# Mutating an antibody against ribosomal protein bS20

An arginine projects from a helix of the target, small ribosomal subunit protein bS20 of Legionella pneumophila subsp. pneumophila, with acidic residues and small alanines nearby. The binder facing it is an antibody Fv, numbered sequentially along each chain. All structures here are modeled, and the effects on binding are estimates that no experiment has tested.

Target sequence: MANIKSAIKRARQNVKLRQHNASARSMYRTYIKNVLKAVESGDQEAARAAYTKAQPVIDKAANKGLIHKNKAARIKGRLVARLKAMAA

Starting design: VH: QVQLVQSGAEVKKPGASVKVSCKASGYTFTNLSVSWVRQAPGQGIEWMGWINDNANVENYAQKVQGRVTMTTDRSTSTAYMDLRSLRSDDTAVYYCARYFVDKKAKNPPPRQIEVWGQGTTVTVSS VL: DVVMTQSPLSLPVTLGQPASISCRSSQSLVDFTGVTFLNWFQQRPGQSPRRLIYKASNRDSGVPDRFSGSGSGTDFTLKISRVEAEDVGFYYCMQSQQFPRTFGGGTKVEIK

Co-folded model of the target and the binder:
Amino acid sequence: MANIKSAIKRARQNVKLRQHNASARSMYRTYIKNVLKAVESGDQEAARAAYTKAQPVIDKAANKGLIHKNKAARIKGRLVARLKAMAA
Amino acid sequence: QVQLVQSGAEVKKPGASVKVSCKASGYTFTNLSVSWVRQAPGQGIEWMGWINDNANVENYAQKVQGRVTMTTDRSTSTAYMDLRSLRSDDTAVYYCARYFVDKKAKNPPPRQIEVWGQGTTVTVSS
Amino acid sequence: DVVMTQSPLSLPVTLGQPASISCRSSQSLVDFTGVTFLNWFQQRPGQSPRRLIYKASNRDSGVPDRFSGSGSGTDFTLKISRVEAEDVGFYYCMQSQQFPRTFGGGTKVEIK
């Protein structure tokens, strides 16, 4: 009986964690999409603003293990490269 | 050519709200960014805030933070600035500025075209 | 907030003579891409503001070539090579390097 109660508690915690992680993945992907939308539009100030907003969200996703730190660095590097290309 | 037409003058009492509109006309351009500034009588230009709904970004001046909401309606090409809890020092001419990218310009590369509204006088008096 | 300081506050100029307006920022307006986010605006009497210069030195569309912007970092200058009657009004610098965006106090250009 104790094992059943512990398993039920663990299952409820796992559902909450999965829902939280799915929401977090959707959130950081939305921020990246907003940077790319601003870059595509040609609005340099909006692209800079979107990146400033996205950077801490991407970093938090890496700290939570939703993406590997190396992937987070590549994403930020690609976004910064696009911003620098707009400035040219 | 793109024109920005703002809503008419408003006279308000302290504590009320005002919602100023800024409609783009004369074209099909998709609105990118909207800035709002104001100018009190005999004073310089004060930046109020800026939004870009496409990129989901917004920033407001500290002086109006919490009292201002800026929105756009893409279906009518209209931007709005809603300023609440009005005070006498909110008396000013309010201007919108909207930025468009001219994608047809090939030499030099595409650039933002800045267009300003005619201004909306808001008077707040007891 | 970035403080923008303009000088002079009033600039009486003889027609056909050059005019120079200074703007100083409390911190660098160069961002990580190497771009300087300094703008110059003109406001003629009774009119809306009009952007003259963006990115420190680029003239906006339709701006006469007698207007030029220069400077870098924290020190900027707007020059009018030969002032015309239509140049009367107020001139403002504005930084867009960071939020909140901030304007200088303005410079009144008038014909003496």

The arginine is target R48, and the light chain surrounds it, while the heavy chain covers target G42, D43 and the alanines. Binder residues are marked heavy or light. Each round is compared with the incumbent, the best design so far.

## Round 1: light F99->H

Does light F99->H leave the antibody binding the target better or worse than the starting design? Worse, by prediction.

Light F99 rests against target A49, whereas histidine finds no lasting contact. The smaller, more polar ring is probably a poorer match for an alanine methyl group.

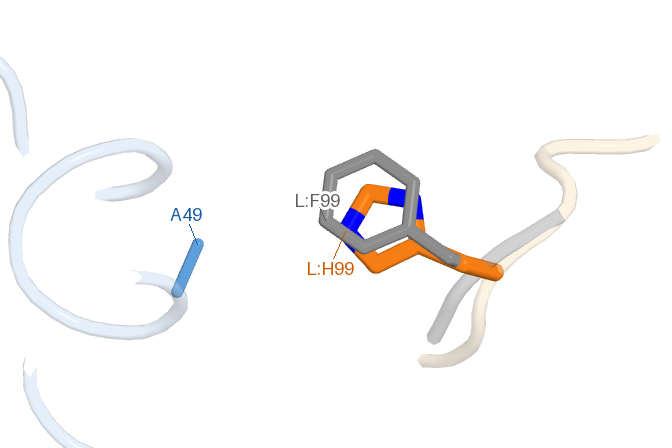
Light F99->H beside target A49, with the old side chain gray, the new one orange and the target blue. Each close-up shows one of several predicted models, with close polar atoms joined by dashes; the text counts only contacts that most of the models share.

## Round 2: heavy N54->R/A55->S

Should we expect heavy N54->R/A55->S to leave binding intact or change it? The predicted change is for the worse.

Both original residues only graze the target. Heavy R54 now lies against target K37, but heavy S55 holds no contact. Nearby, heavy N52 loses target D43 and A46, and heavy N56 loses its backbone hydrogen bond to target K53. The loop seems to shift, though neither mutation can be blamed alone.

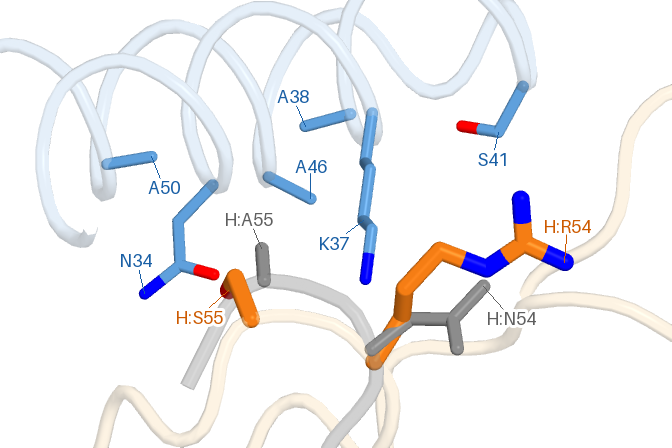
Heavy N54->R/A55->S with target N34, K37, A38, S41, A46 and A50.

## Round 3: heavy Q112->G/light S96->R

Is heavy Q112->G/light S96->R a stronger or a weaker candidate? Weaker, as modeled.

Glycine gives up the hydrogen bond from heavy Q112 to the backbone of target G42. Light R96 turns a hydrogen bond to target E45 into a salt bridge and keeps its backbone bond to target R48, but brings positive charge close to that arginine. Repulsion, the lost bond or both may outweigh the new bridge.

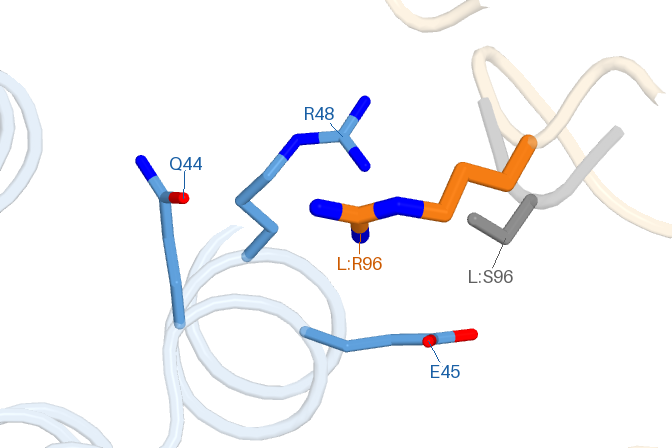
Light S96->R with target Q44, E45 and R48.

## Round 4: light F32->W/K55->P

Is light F32->W/K55->P a gain or a loss for binding? A predicted loss.

Light W32 keeps the contacts with target V80 and L83 and adds K84, but light T33 comes away from target L83. Proline cannot supply the hydrogen bond that light K55 makes to target Q44. The larger ring's extra reach apparently does not cover these costs.

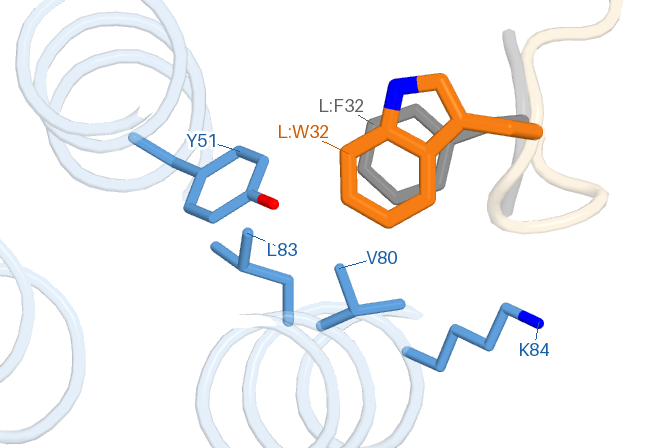
Light F32->W with target Y51, V80, L83 and K84.

## Round 5: light F37->Y

If the incumbent acquires light F37->Y, which way does binding move? Probably nowhere, since the prediction stays flat.

Light F37 lies against target Q44 and R48, and tyrosine retains only the latter. Its hydroxyl gains no hydrogen bond to the target, and the mutation is not kept.

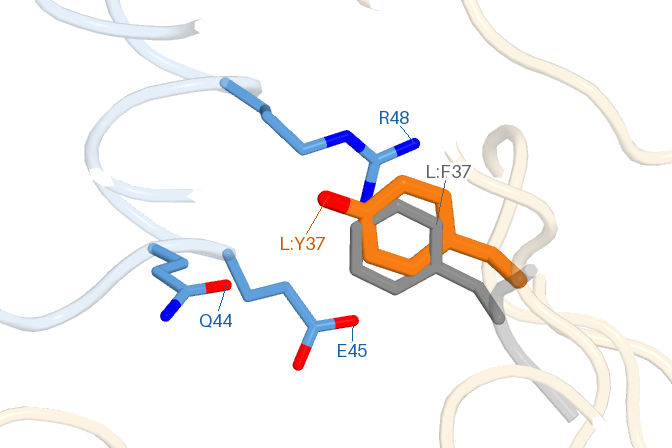
Light F37->Y with target Q44, E45 and R48.

## Round 6: heavy N52->Q

With heavy N52->Q, does the antibody hold the target better or worse than the incumbent does? Worse, in the computed comparison.

Glutamine still touches target A46 but loses asparagine's hydrogen bond to target D43, perhaps because an extra methylene misplaces the amide. Heavy N56 also loses its bond to target K53, and light D31 its packing against target R48. A new contact between light K55 and target A87 seems too little compensation.

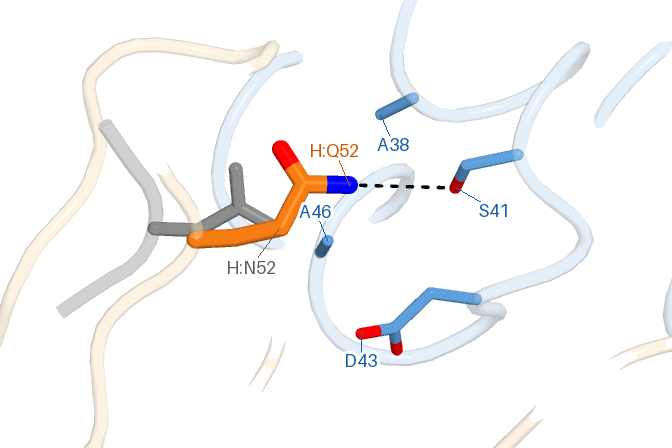
Heavy N52->Q with target A38, S41, D43 and A46.

## Round 7: light V30->L

Should light V30->L alter binding or leave it intact? It is expected to leave it intact.

Neither side chain keeps contact with the target, so the added carbon has little to act on. The starting design remains the incumbent.

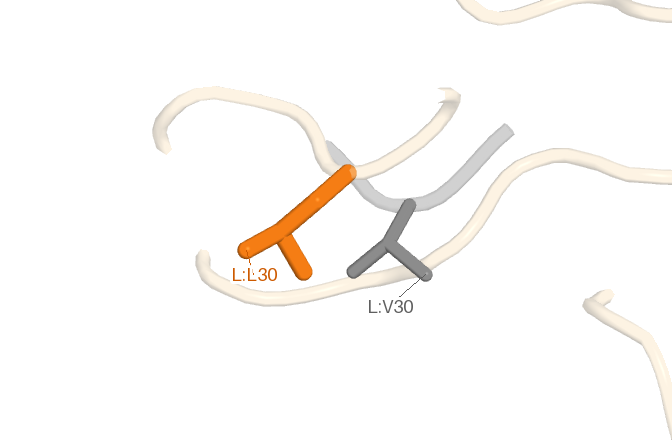
Light V30->L, with no target residue near enough to draw.

## Round 8: light R101->P

Would light R101->P make a stronger or a weaker binder? A far weaker one, by prediction.

Light R101 forms a salt bridge with target E45. With proline, the antibody cannot be placed reliably on the target. Proline removes the charge and restricts the backbone, and either effect could explain the drop.

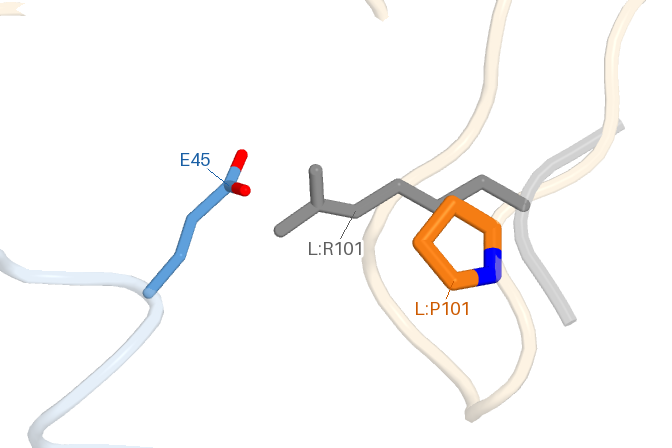
Light R101->P with target E45.

## Round 9: light F37->W

Would you count light F37->W as a gain or a loss? It is a predicted gain, and the variant becomes the incumbent.

Tryptophan keeps target Q44 and R48 and also reaches E45, while light F32 gains contact with target R48. Since tyrosine makes no difference here, the benefit plausibly comes from the broader double ring, which can cover more of these long side chains.

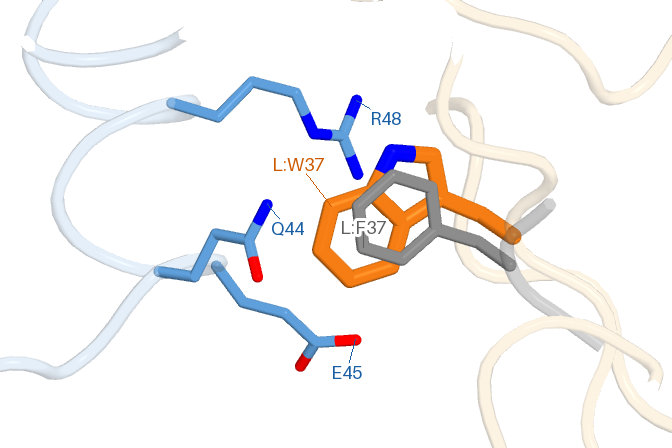
Light F37->W with target Q44, E45 and R48.

## Round 10: heavy N54->Y/V101->S

Where does binding go if the incumbent takes on heavy N54->Y/V101->S? Downward, the modeling suggests.

Heavy Y54 settles against target K37 and S41, which asparagine only brushes. Heavy S101 trades valine's packing on target G42 for a hydrogen bond to the backbone of target S41. Heavy Q112 gains a bond to the target backbone at G42, while heavy K103 loses one at target E40. These mixed exchanges do not single out a cause.

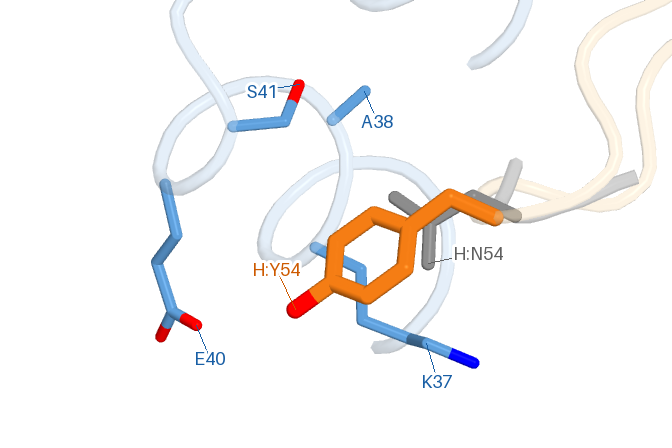
Heavy N54->Y with target K37, A38, E40 and S41.

## Round 11: heavy L32->D/N56->D

Is binding better or worse with heavy L32->D/N56->D? Better, as computed, and both mutations join light W37 in the incumbent.

Heavy D56 preserves the backbone hydrogen bond to target K53 and adds a salt bridge to it, supplying charge with almost no change of shape. Heavy position 32 has no stable target contact before or after. The bridge is the likelier explanation, but neither mutation is tested alone.

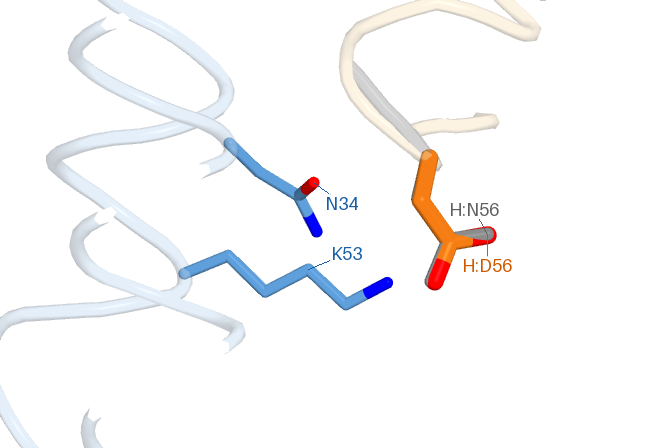
Heavy N56->D with target N34 and K53.

## Round 12: heavy K103->N/light F32->Y

Should we expect heavy K103->N/light F32->Y to change binding? Predicted binding stays about level, and the pair is not kept.

Heavy K103 has a salt bridge to target E40, bonds to its backbone and touches target S41, whereas asparagine only skims both residues. Light Y32 preserves the ring contacts with target R48, V80 and L83. The bridge may be dispensable, unless tyrosine offsets its loss.

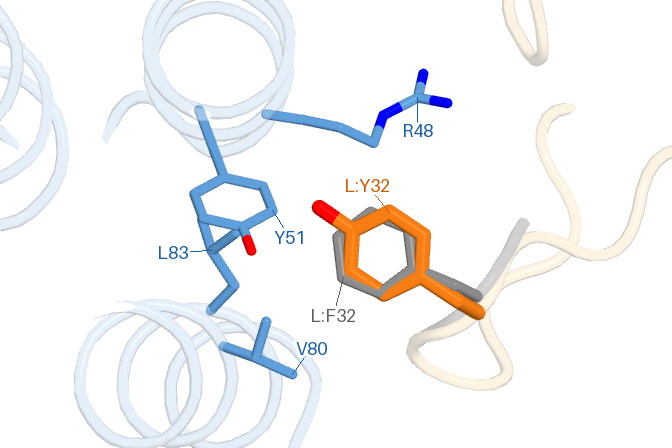
Light F32->Y with target R48, Y51, V80 and L83.

## Round 13: light D31->F

Is the light D31->F variant a stronger or a weaker candidate? Much weaker, according to the prediction.

Phenylalanine still lies against target R48 but cannot replace aspartate's salt bridge. Light F32 loses target R48 and L83, and the positive light R101 now sits close to target R48. This arginine appears to need a countercharge as well as cover.

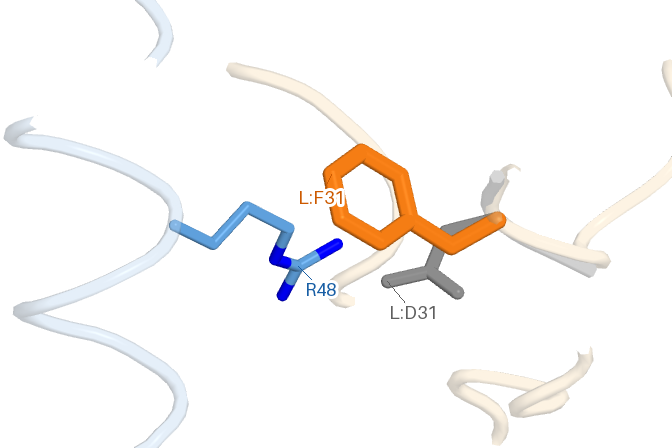
Light D31->F with target R48.

## Round 14: heavy Y99->R

Does heavy Y99->R bring a gain or a loss? A loss, as modeled.

Tyrosine rests on target D43. Arginine forms salt bridges with target D43 and E45, and light F99 gains contact with target A49. However, light S96 loses its hydrogen bond to target E45, and light R101 ends up near target R48. Another positive charge may unsettle a network in which target E45 already has partners.

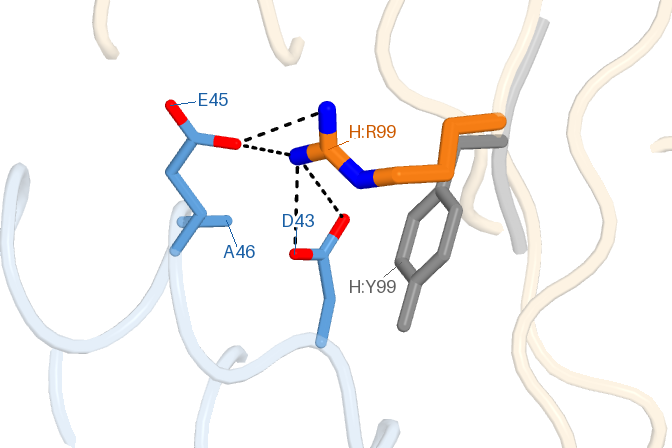
Heavy Y99->R with target D43, E45 and A46.

## Round 15: light F99->Y

In which direction would light F99->Y move binding? Neither, by prediction, so the incumbent stays.

In this incumbent, light F99 only grazes target E45 and A49. Tyrosine makes a hydrogen bond to target E45 while light S96 loses its own, which looks like an even trade.

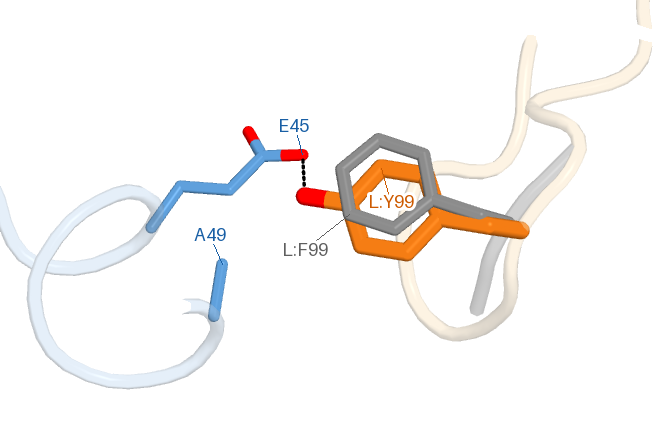
Light F99->Y with target E45 and A49.

## Round 16: heavy S33->H/light T33->Y

Does heavy S33->H/light T33->Y leave binding better or worse? Far worse, the computation indicates.

Heavy S33 hydrogen-bonds to target D43, and light T33 fits against target L83 and K84. The variant has no dependable modeled arrangement, so its contacts are unknown. Both mutations put rings in place of small side chains, which suggests crowding at one or both sites.

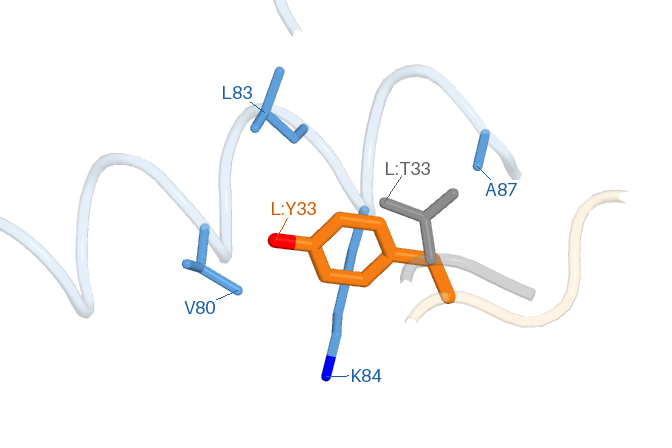
Light T33->Y, overlaid on the incumbent's pose, with target V80, L83, K84 and A87.

## Round 17: light F99->L

Will light F99->L preserve binding or change it? It is expected to change it for the worse.

Leucine loses even the faint contact with target E45 and A49, although light Q97 gains a hydrogen bond to target R48. With histidine also worse and tyrosine tolerated, this position seems to prefer a six-membered aromatic ring, possibly to support the loop.

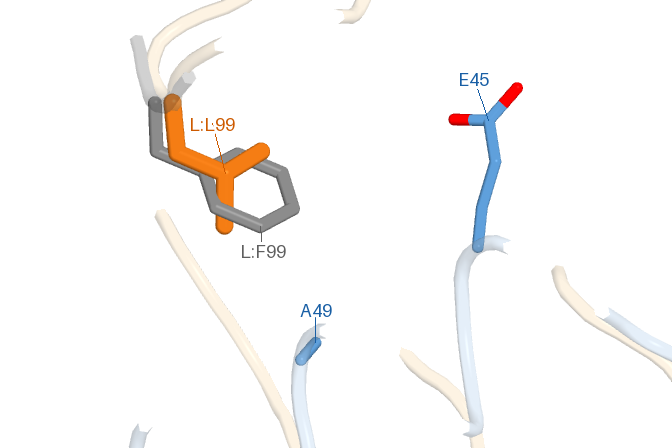
Light F99->L with target E45 and A49.

## Round 18: light Q97->L

Would light Q97->L give a stronger or a weaker candidate? Weaker, by prediction.

Both residues make the same backbone hydrogen bond to target R48, so the contacts do not explain the result.

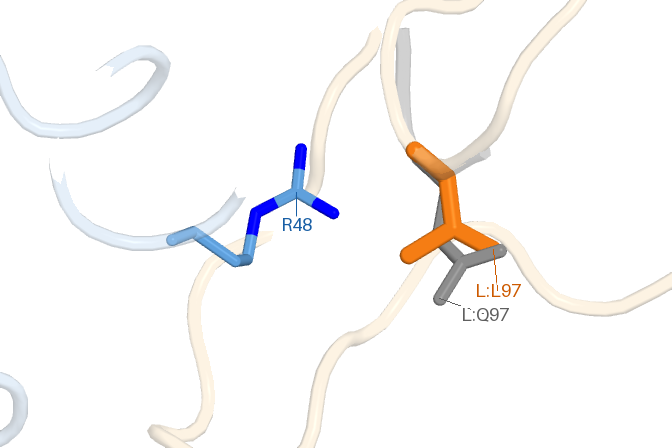
Light Q97->L with target R48.

## What bS20 wants from a binder

The best design is the incumbent from round 11, carrying light F37->W and heavy L32->D/N56->D. It is predicted to bind far better than the start, with a confidently modeled interface.

Final design: VH: QVQLVQSGAEVKKPGASVKVSCKASGYTFTNDSVSWVRQAPGQGIEWMGWINDNADVENYAQKVQGRVTMTTDRSTSTAYMDLRSLRSDDTAVYYCARYFVDKKAKNPPPRQIEVWGQGTTVTVSS VL: DVVMTQSPLSLPVTLGQPASISCRSSQSLVDFTGVTWLNWFQQRPGQSPRRLIYKASNRDSGVPDRFSGSGSGTDFTLKISRVEAEDVGFYYCMQSQQFPRTFGGGTKVEIK

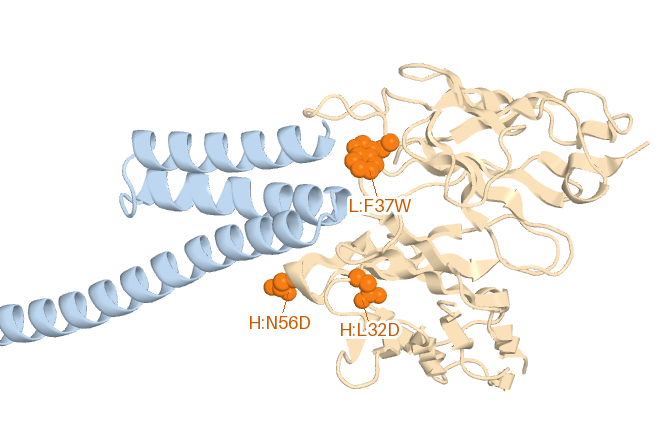
The whole final complex, with the target pale blue, the binder pale orange and the side chains that differ from the start as orange spheres.

The predictions favor matched charges around target R48 and E45: aspartate at light 31, arginine at light 101, and a small hydrogen-bonding serine at light 96. They also favor aromatic cover, with tryptophan at light 37 over target Q44 and R48, and phenylalanine or perhaps tyrosine at light 32 against target R48, V80 and L83. Light 99 does best with phenylalanine or tyrosine, and light 97 with glutamine.

On the heavy chain, the favored design has serine at 33, asparagine at 52 and tyrosine at 99 around target D43 and A46. Aspartate at heavy 56 faces target K53, with its benefit seen only alongside heavy D32.

The predictions argue against removing the charged partners of target R48 and E45, lengthening heavy N52, or enlarging heavy S33 and light T33 together. They also discourage extra arginines near target E45, since both variants that add one fare worse despite their new salt bridges.